Substitutions in a minibinder against a Nocardioides acyl-CoA thioesterase

The target, an acyl-CoA thioesterase from Nocardioides or possibly one domain of it: MRHLYRCPLRWADLDLLGHVNNVTYVDYLQEARVDMFRTHAPDSRSEDLAEGVVVVRHEVTYVSSLTFSFEPVSIECWVTEIRAASFTMAYEVFAEDEAGDRTVFLRARTVLTPYVFATERPRRLNDEEKQALTRLLEPDEPVRPAAARSSRCRAVTTPCTSASPTSTSTGTSTT

The starting 65-residue minibinder: GELRITVDFKLRNIRKALREAKREGLDPKPHAQIDYDDPNNVTVVYRFDPDGRPFPVPSTVRVER

Predicted structure:
């Protein structure tokens, strides 16, 4: 299932043309992530996933500009991959009209690693966290060459994965 | 066209930044924020709430249009 966060827009987040600037979107994605974890995560730890993660990969696709409105913008977030010591989230920022037609402003992916600030070390996900993340799991479809028409061709570009190079990093385009 | 920015961090570099923030007495809640003014000069920082000073973290950035 996907988690829905209704994100208020703030005057301070706008550029001089009245559009939400690119830097501010990252803050909105974090708000949605925190809201998701507070809603679905267990209460078992002093550093739960809401505040006890670091971002090791951030991918943002800007689809269209968002202008200020007193109506909150909608952010859907979900999980696309769960590993022993990391997980990948996906986000879609959008508005819907009265007919239910969706205008997408931004899509994102983050790879997150649980992190213990007191010991300054990453940690593994526990069973309760894995269960909570699994309820939000919607794996990405495998990437296929679309008639070999792709501007991407760096199959072995940046090795920014954790020390686990498993094929479970399927949330990113590979060919 | 759609602009896509991908930023990858090495965990050791994130840890260095978090340790530096802690030594300066900041609350090291990690925020990754993309701040760019052109595709060839993208800067990504971690911020710390509330009003934490940003710490640059070495990263690999890809920009696609």
């Amino acid at each position: 299932m996907r988690h829905l966060y209704r994100c208020p827009l703030r005057w301070a987040d706008l550029d001089l043309l009245g559009h939400v600037n690119n830097v501010t979107y990252v803050d909105y994605l974090q708000e949605a992530r925190v809201d998701m974890f507070r809603t679905h995560a267990p209460d078992s730890r002093s550093e739960d996933l809401a505040e006890g993660v670091v971002v090791v990969r951030h991918e943002v696709t800007y689809v269209s500009s968002l202008t200020f409105s007193f109506e909150p913008v909608s952010i859907e977030c979900w999980v696309t991959e769960i590993r022993a010591a990391s997980f990948t989230m996906a986000y879609e920022v959008f508005a819907e009209d009265e007919a239910g037609d969706r205008t997408v402003f931004l899509r994102a992916r983050t790879v997150l690693t649980p992190y213990v600030f007191a010991t300054e070390r990453p940690r593994r996900l526990n069973d309760e966290e894995k269960q909570a993340l699994t309820r939000l799991l919607e794996p990405d479809e495998p990437v296929r060459p679309a008639a070999a028409r792709s501007s991407r061709c760096r199959a072995v570009t940046t090795p920014c994965t954790s020390a686990s190079p498993t094929s479970t990093s399927t949330g990113t385009s590979t060919t | 066209g759609e602009l896509r920015i991908t930023v990858d961090f090495k965990l050791r570099n994130i840890r260095k930044a978090l340790r530096e923030a802690k030594r300066e007495g900041l609350d090291p809640k990690p925020h990754a924020q993309i701040d760019y003014d052109d595709p060839n000069n993208v800067t990504v920082v971690y911020r710390f709430d509330p009003d934490g000073r940003p710490f640059p973290v070495p990263s690999t950035v890809r920009v696609e249009r």

All structures and binding effects described here were computed, and none was measured. The site centred on an exposed target strand, V56 to Y62, to which binder residues L3, I5, V7 and F9 hydrogen-bonded backbone to backbone. The binder's helix lay against target Y115, F117, E120 and P122, while binder residues 31 to 36 approached target N22, V23 and Q30. Each design was made from, and compared with, the parent sequence, meaning the best one so far.

Predicted affinity fell with L3→E/R15→W. Binder E3 kept the backbone hydrogen bond to target Y62 but no longer packed against it. Binder W15 spread over target Y115, E120, R121 and P122, giving up arginine's hydrogen bond to the E120 backbone, and binder R19 lost its salt bridge to that glutamate. The extra aromatic surface apparently could not offset these losses.

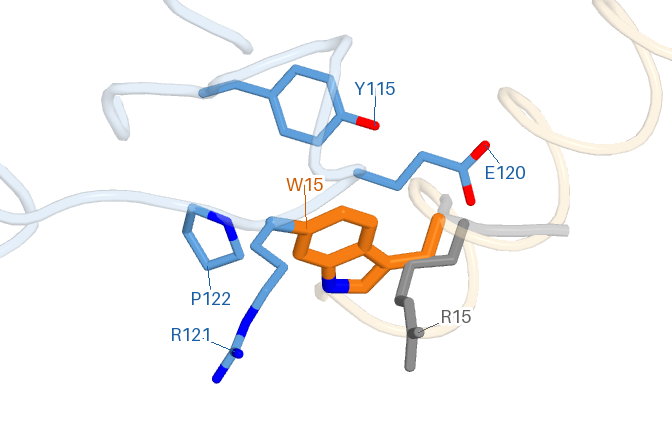
R15→W beside target Y115, E120, R121 and P122, with the old side chain gray, the new one orange and target residues blue. Dashes in these pictures mark polar contacts in a single prediction; some don't hold up in repeat predictions, and the text doesn't count them.

L11→V/H31→Q/Y36→S left predicted binding about the same. The smaller binder V11 still reached target P122. Binder Q31 only grazed target D27 and Q30, and S36 lost tyrosine's packing and hydrogen bond with target N22, so the original polar contacts on this flank seemed dispensable.

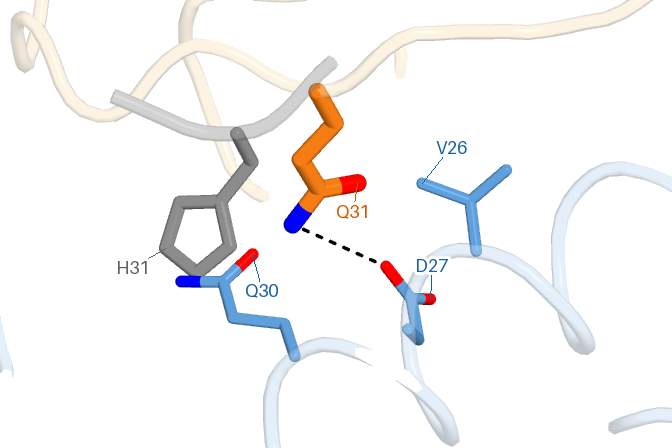
H31→Q near target V26, D27 and Q30.

I5→P/F9→L was predicted to weaken binding greatly, and no reliable complex emerged. Binder positions 5 and 9 had paired with target V60 and V56. Proline lacks the amide hydrogen that strand pairing uses, making it a plausible cause, although the leucine's share could not be separated.

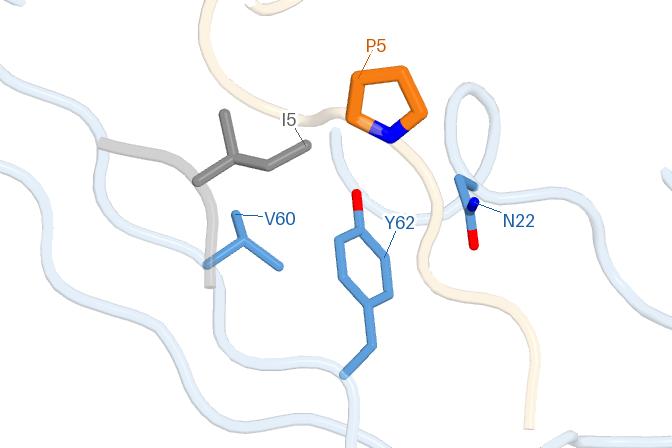
I5→P laid onto the parent's pose, with target N22, V60 and Y62.

F9→A/K29→R/H31→A also gave a much poorer predicted binder, whose placement was uncertain. In the parent, binder F9 had rested on target V56, K29 on target E51 and H31 on target Q30. Alanine can pair as a strand but covers little surface, so lost packing at position 9 may have contributed.

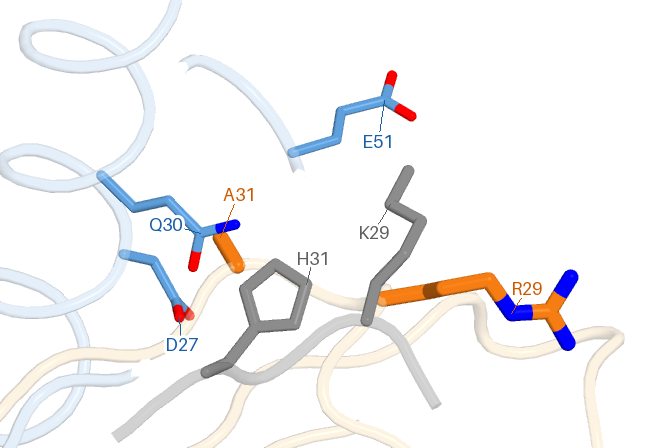
K29→R/H31→A laid onto the parent's pose, with target D27, Q30 and E51.

With T60→S/E64→Q, predicted affinity hardly moved. Neither binder position held a steady target contact before or after. The pose shifted and binder R47 found a salt bridge with target D27, to no evident benefit.

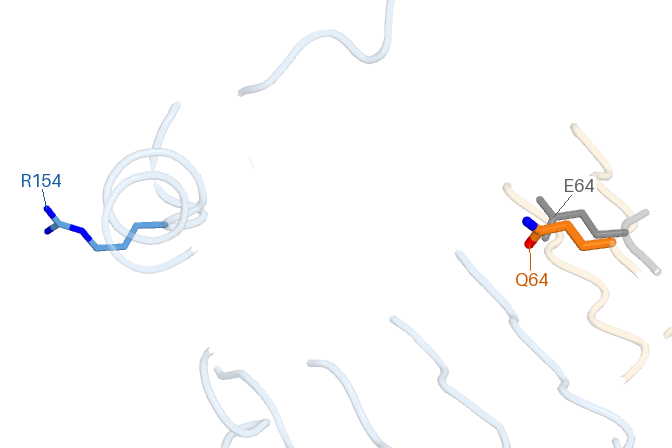
E64→Q near target R154.

E2→D/R19→E/Q33→K was expected neither to help nor to hurt. Binder D2 stayed against target T61 and V63. Binder E19 replaced a salt bridge to target E120 with a like-charge encounter, while K33 left target V23 to pair with D27. Either gain and loss cancelled, or these exposed charges mattered little.

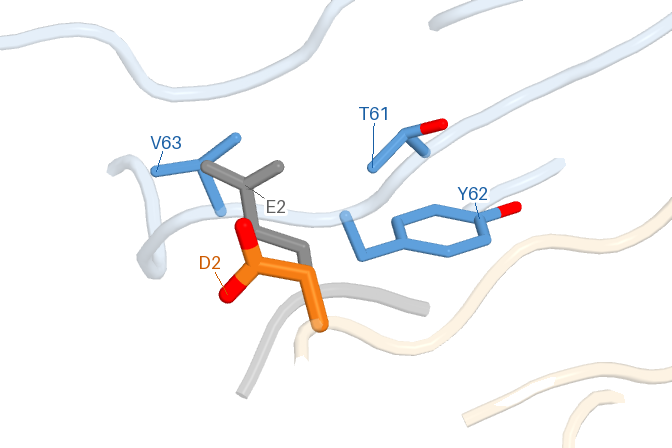
E2→D with target T61, Y62 and V63, the old binder laid onto the new pose.

Predicted affinity dropped sharply with I5→W/K22→L/K29→Y, and the binder could not be placed with confidence. Tryptophan may have been too bulky where binder I5 had met target Y62. Leucine also could not reproduce binder K22's salt bridge to target E120, and tyrosine removed a positive charge beside target E51.

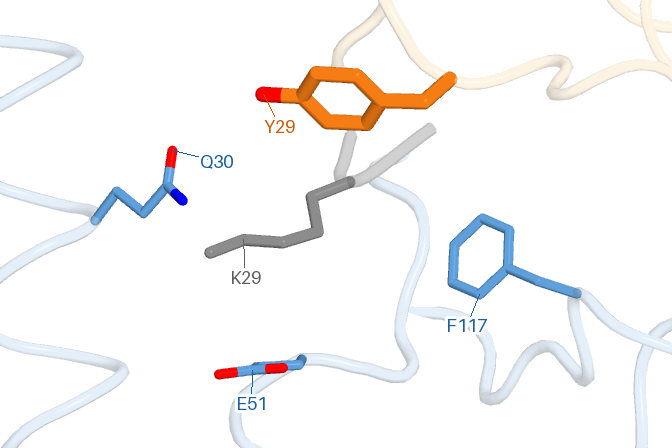
K29→Y laid onto the parent's pose, with target Q30, E51 and F117.

Q33→R/D37→H/V45→A made no real difference to predicted binding. Binder R33 traded packing on target V23 for a salt bridge to D27, as lysine had, again without a net gain. Binder H37 just brushed target N22, and position 45 made no steady target contact in either form.

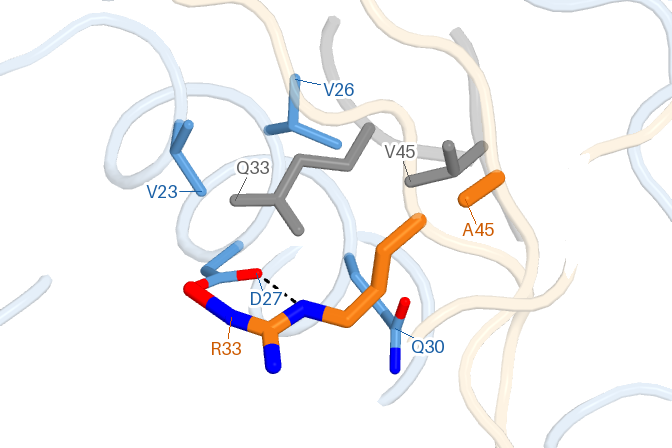
Q33→R/V45→A with target V23, V26, D27 and Q30.

K10→E/R15→P/K22→Q was expected to hurt badly. Binder position 10 stayed clear of the target, but P15 lost the hydrogen bond to the target E120 backbone and scarcely reached Y115, while Q22 lost the salt bridge to E120. Proline also tends to distort helices, so the binder's hold on this loop probably suffered in both shape and chemistry.

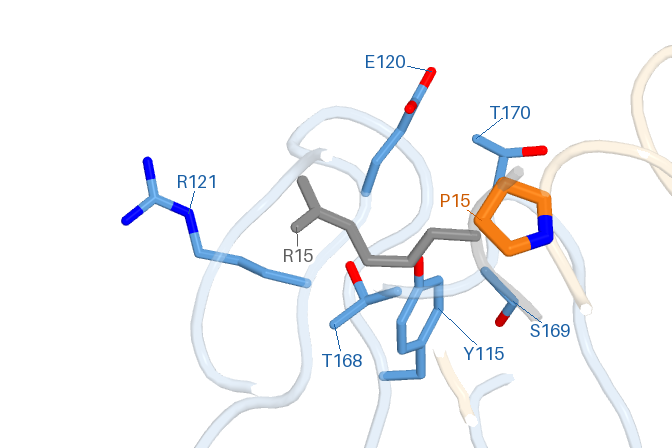
R15→P with target Y115, E120, R121, T168, S169 and T170.

L3→Y/I14→F was an equally good predicted binder, or nearly so. Binder Y3 preserved both pairing and packing with target Y62 and added a hydrogen bond to target N22. Binder F14 kept target V54 and exchanged V56 for Y115 and F117, while binder R15 came off Y115. The larger rings seemed to redistribute contacts without improving the fit.

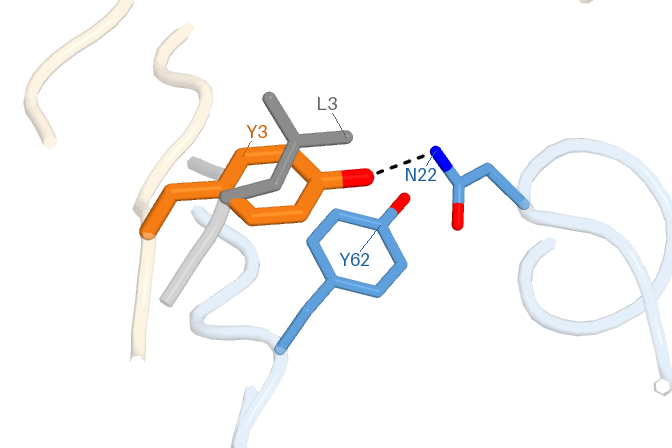
L3→Y with target N22 and Y62.

I34→T/E64→K was predicted to weaken binding severely, leaving no trustworthy pose. Binder I34 had packed against target H58, and the smaller, more polar threonine may have filled that space poorly. Binder position 64 had lacked steady contacts and tolerated glutamine, though a full charge reversal could still have mattered.

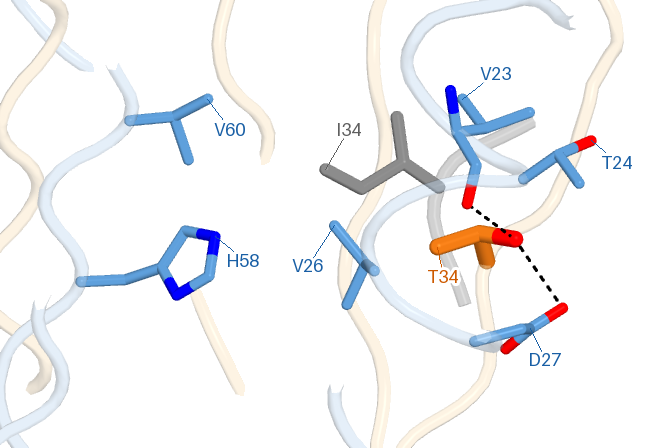
I34→T with target V23, T24, V26, D27, H58 and V60.

A steep fall in predicted affinity followed E2→K/D8→N/R19→Q, again without a dependable model of the complex. The substitutions removed the charges behind two pairings, binder D8 with target R57 and binder R19 with target E120. Since R19 had been replaced before without a net cost, suspicion fell more on position 8 or on the charge reversal at position 2, beside target T61 and V63.

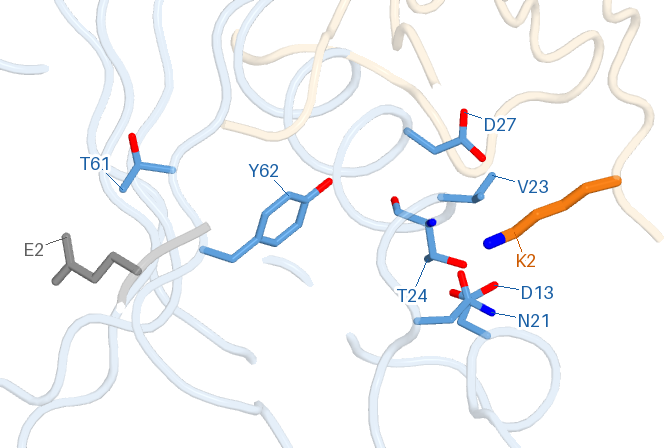
E2→K laid onto the parent's pose, with target D13, N21, V23, T24, D27, T61 and Y62.

I5→L/I14→Q/K22→F made a far poorer predicted binder. Binder L5 still paired with target V60 but no longer packed on Y62. Binder Q14 swapped nonpolar contact with target V54 and V56 for a hydrogen bond to the V55 backbone, and F22 lost the salt bridge to target E120. Intact strand pairing at position 5 was apparently not enough.

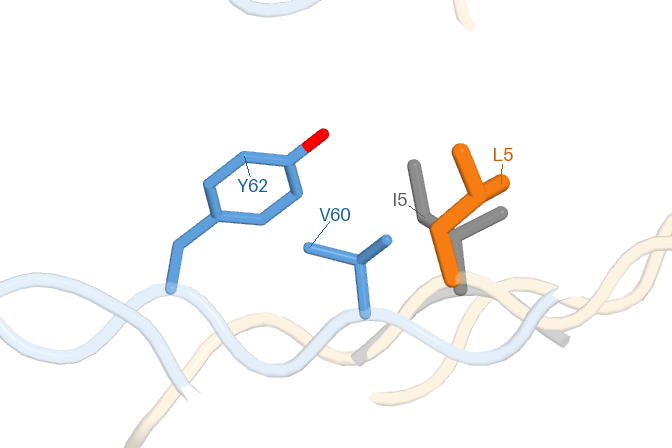
I5→L with target V60 and Y62.

Predicted binding held steady with D8→E/R62→Q. Binder E8 lay against target R57 without the former salt bridge, suggesting that this bridge was not essential in itself. Binder Q62 removed a positive charge near the same arginine, which may have compensated, and only skimmed target R152.

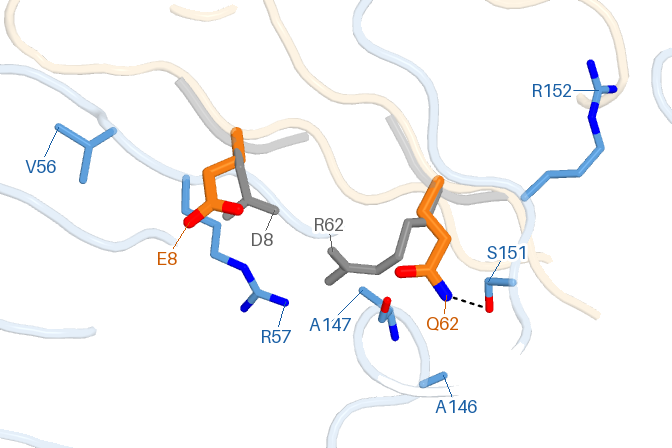
D8→E/R62→Q with target V56, R57, A146, A147, S151 and R152, the old binder laid onto the new pose.

Predicted affinity rose with D37→R/S59→F, and this design became the parent sequence. Neither binder position had made steady contact before; now R37 packed on target N22 and F59 lightly touched target A155. In the shifted pose, binder Y36 reached target V60 and binder K22 hydrogen-bonded to the target A118 backbone, though some other contacts lapsed. The gain may have come from this reseating as much as from either side chain.

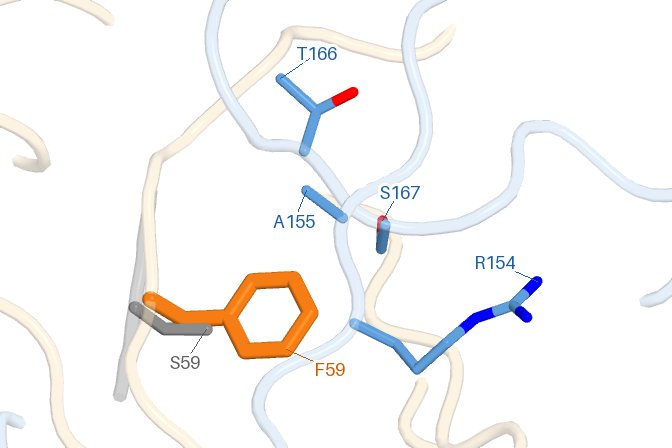
S59→F with target R154, A155, T166 and S167, the old binder laid onto the new pose.

Against this new parent, L3→N/R19→K/Y36→E was expected to hurt greatly. Binder K19 still lay on target E120, but N3 retained only its backbone bond to target Y62. Binder E36 gave up tyrosine's packing on target N22, V60 and Y62, and neighbouring binder residues I34, D35 and R37 lost contacts too. Polar replacements around target Y62 probably loosened the whole flank.

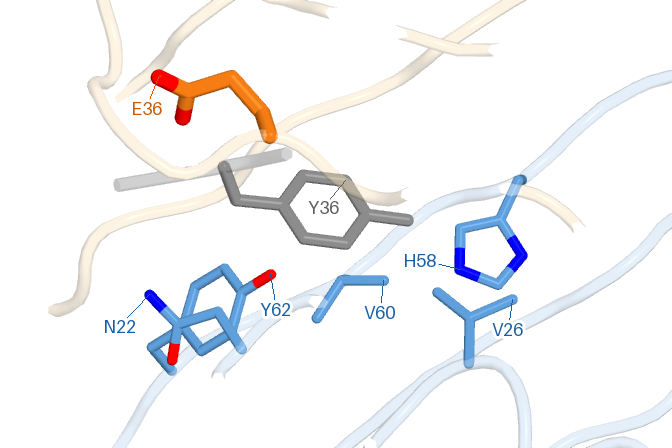
Y36→E with target N22, V26, H58, V60 and Y62.

P28→F/R62→W was predicted to weaken binding. Binder F28 lost proline's contact with target F117, and the change may have reshaped its loop. Binder W62 packed on target C153, whereas arginine had only grazed S150 and S151, but binder D8 no longer packed on target R57, nor binder R37 on target N22.

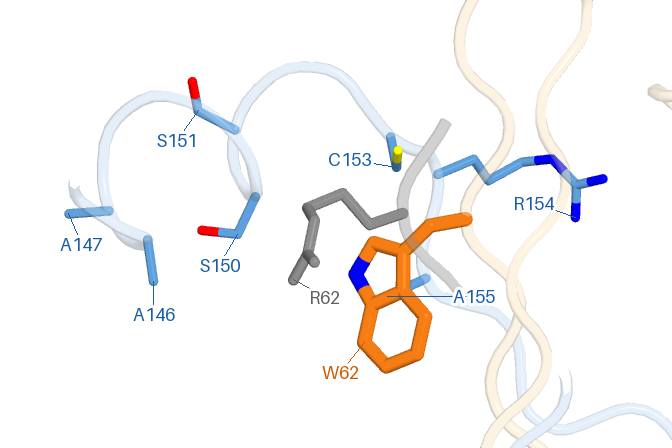
R62→W with target A146, A147, S150, S151, C153, R154 and A155.

K29→L/Q33→N/Y36→D also lowered predicted affinity. Binder L29 lost the salt bridge to target E51 and the packing on E51 and F117 that lysine made in this parent, while N33 stayed on target V23. Binder D36 hydrogen-bonded to target N22 and Y62 but left V60, and binder R37 again lost target N22. The new hydrogen bonds seemingly did not repay those losses.

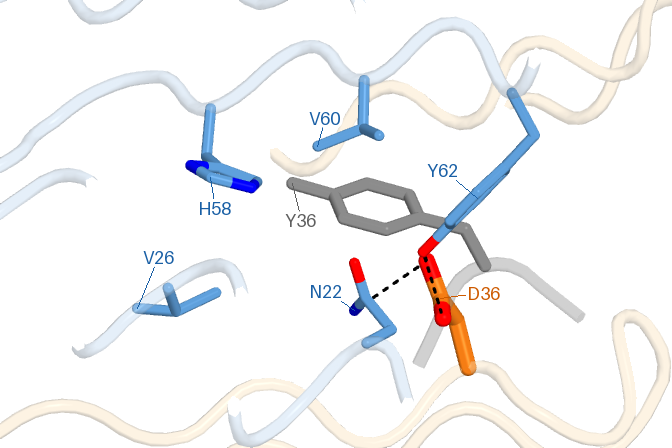
Y36→D with target N22, V26, H58, V60 and Y62.

F9→I/L18→R/Y36→M was predicted to strengthen binding and was carried forward. Binder I9 preserved pairing and packing with target V56, and its branched side chain suits a strand. Binder R18 left target Y115 but stayed on F117 and added a salt bridge to E120, while binder L11 picked up Y115. Binder M36 kept only the nonpolar contact with target V60. The new salt bridge was a plausible source of the gain, but no substitution was tested alone.

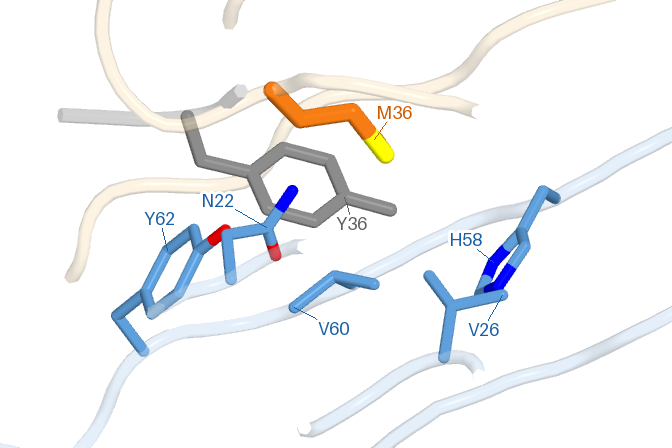
Y36→M with target N22, V26, H58, V60 and Y62.

That design was the best overall, a better predicted binder than the start, and carried F9→I/L18→R/Y36→M/D37→R/S59→F: GELRITVDIKLRNIRKARREAKREGLDPKPHAQIDMRDPNNVTVVYRFDPDGRPFPVPFTVRVER

Its confidently modelled interface also included a second stretch of backbone pairing, in which binder F59, V61, V63 and R65 met target V156, R154, R152 and S150. Which substitutions encouraged this was unclear.

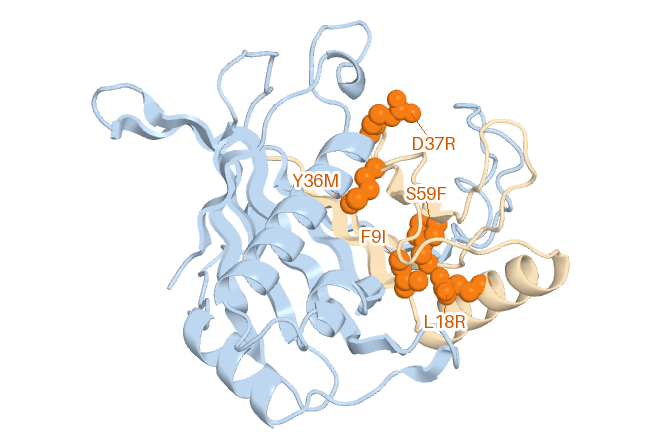
The final complex, with the target pale blue, the binder pale orange and side chains that differ from the start as orange spheres.

The predictions favor a binder that pairs with the target's V56–Y62 strand through positions 3, 5, 7 and 9 and covers it with nonpolar side chains. That means leucine or tyrosine at binder position 3, isoleucine at 5, and isoleucine or phenylalanine at 9, supported by a hydrophobic residue at 14 against target V54 and isoleucine at 34 against target H58. Around target F117 and E120, they favor long basic side chains: arginine at binder positions 15 and 18, and lysine at 22. They also favor retaining binder K29, an uncharged residue such as methionine at 36, and R37 together with F59.

The predictions argue against proline in the binder's pairing strand or helix, acids at position 36, and polar replacements that give up packing at positions 3, 14 or 34. An added salt bridge to target D27 brought no net predicted benefit. Because every design combined substitutions, these preferences are inferences from recurring patterns and, in places, from a single design.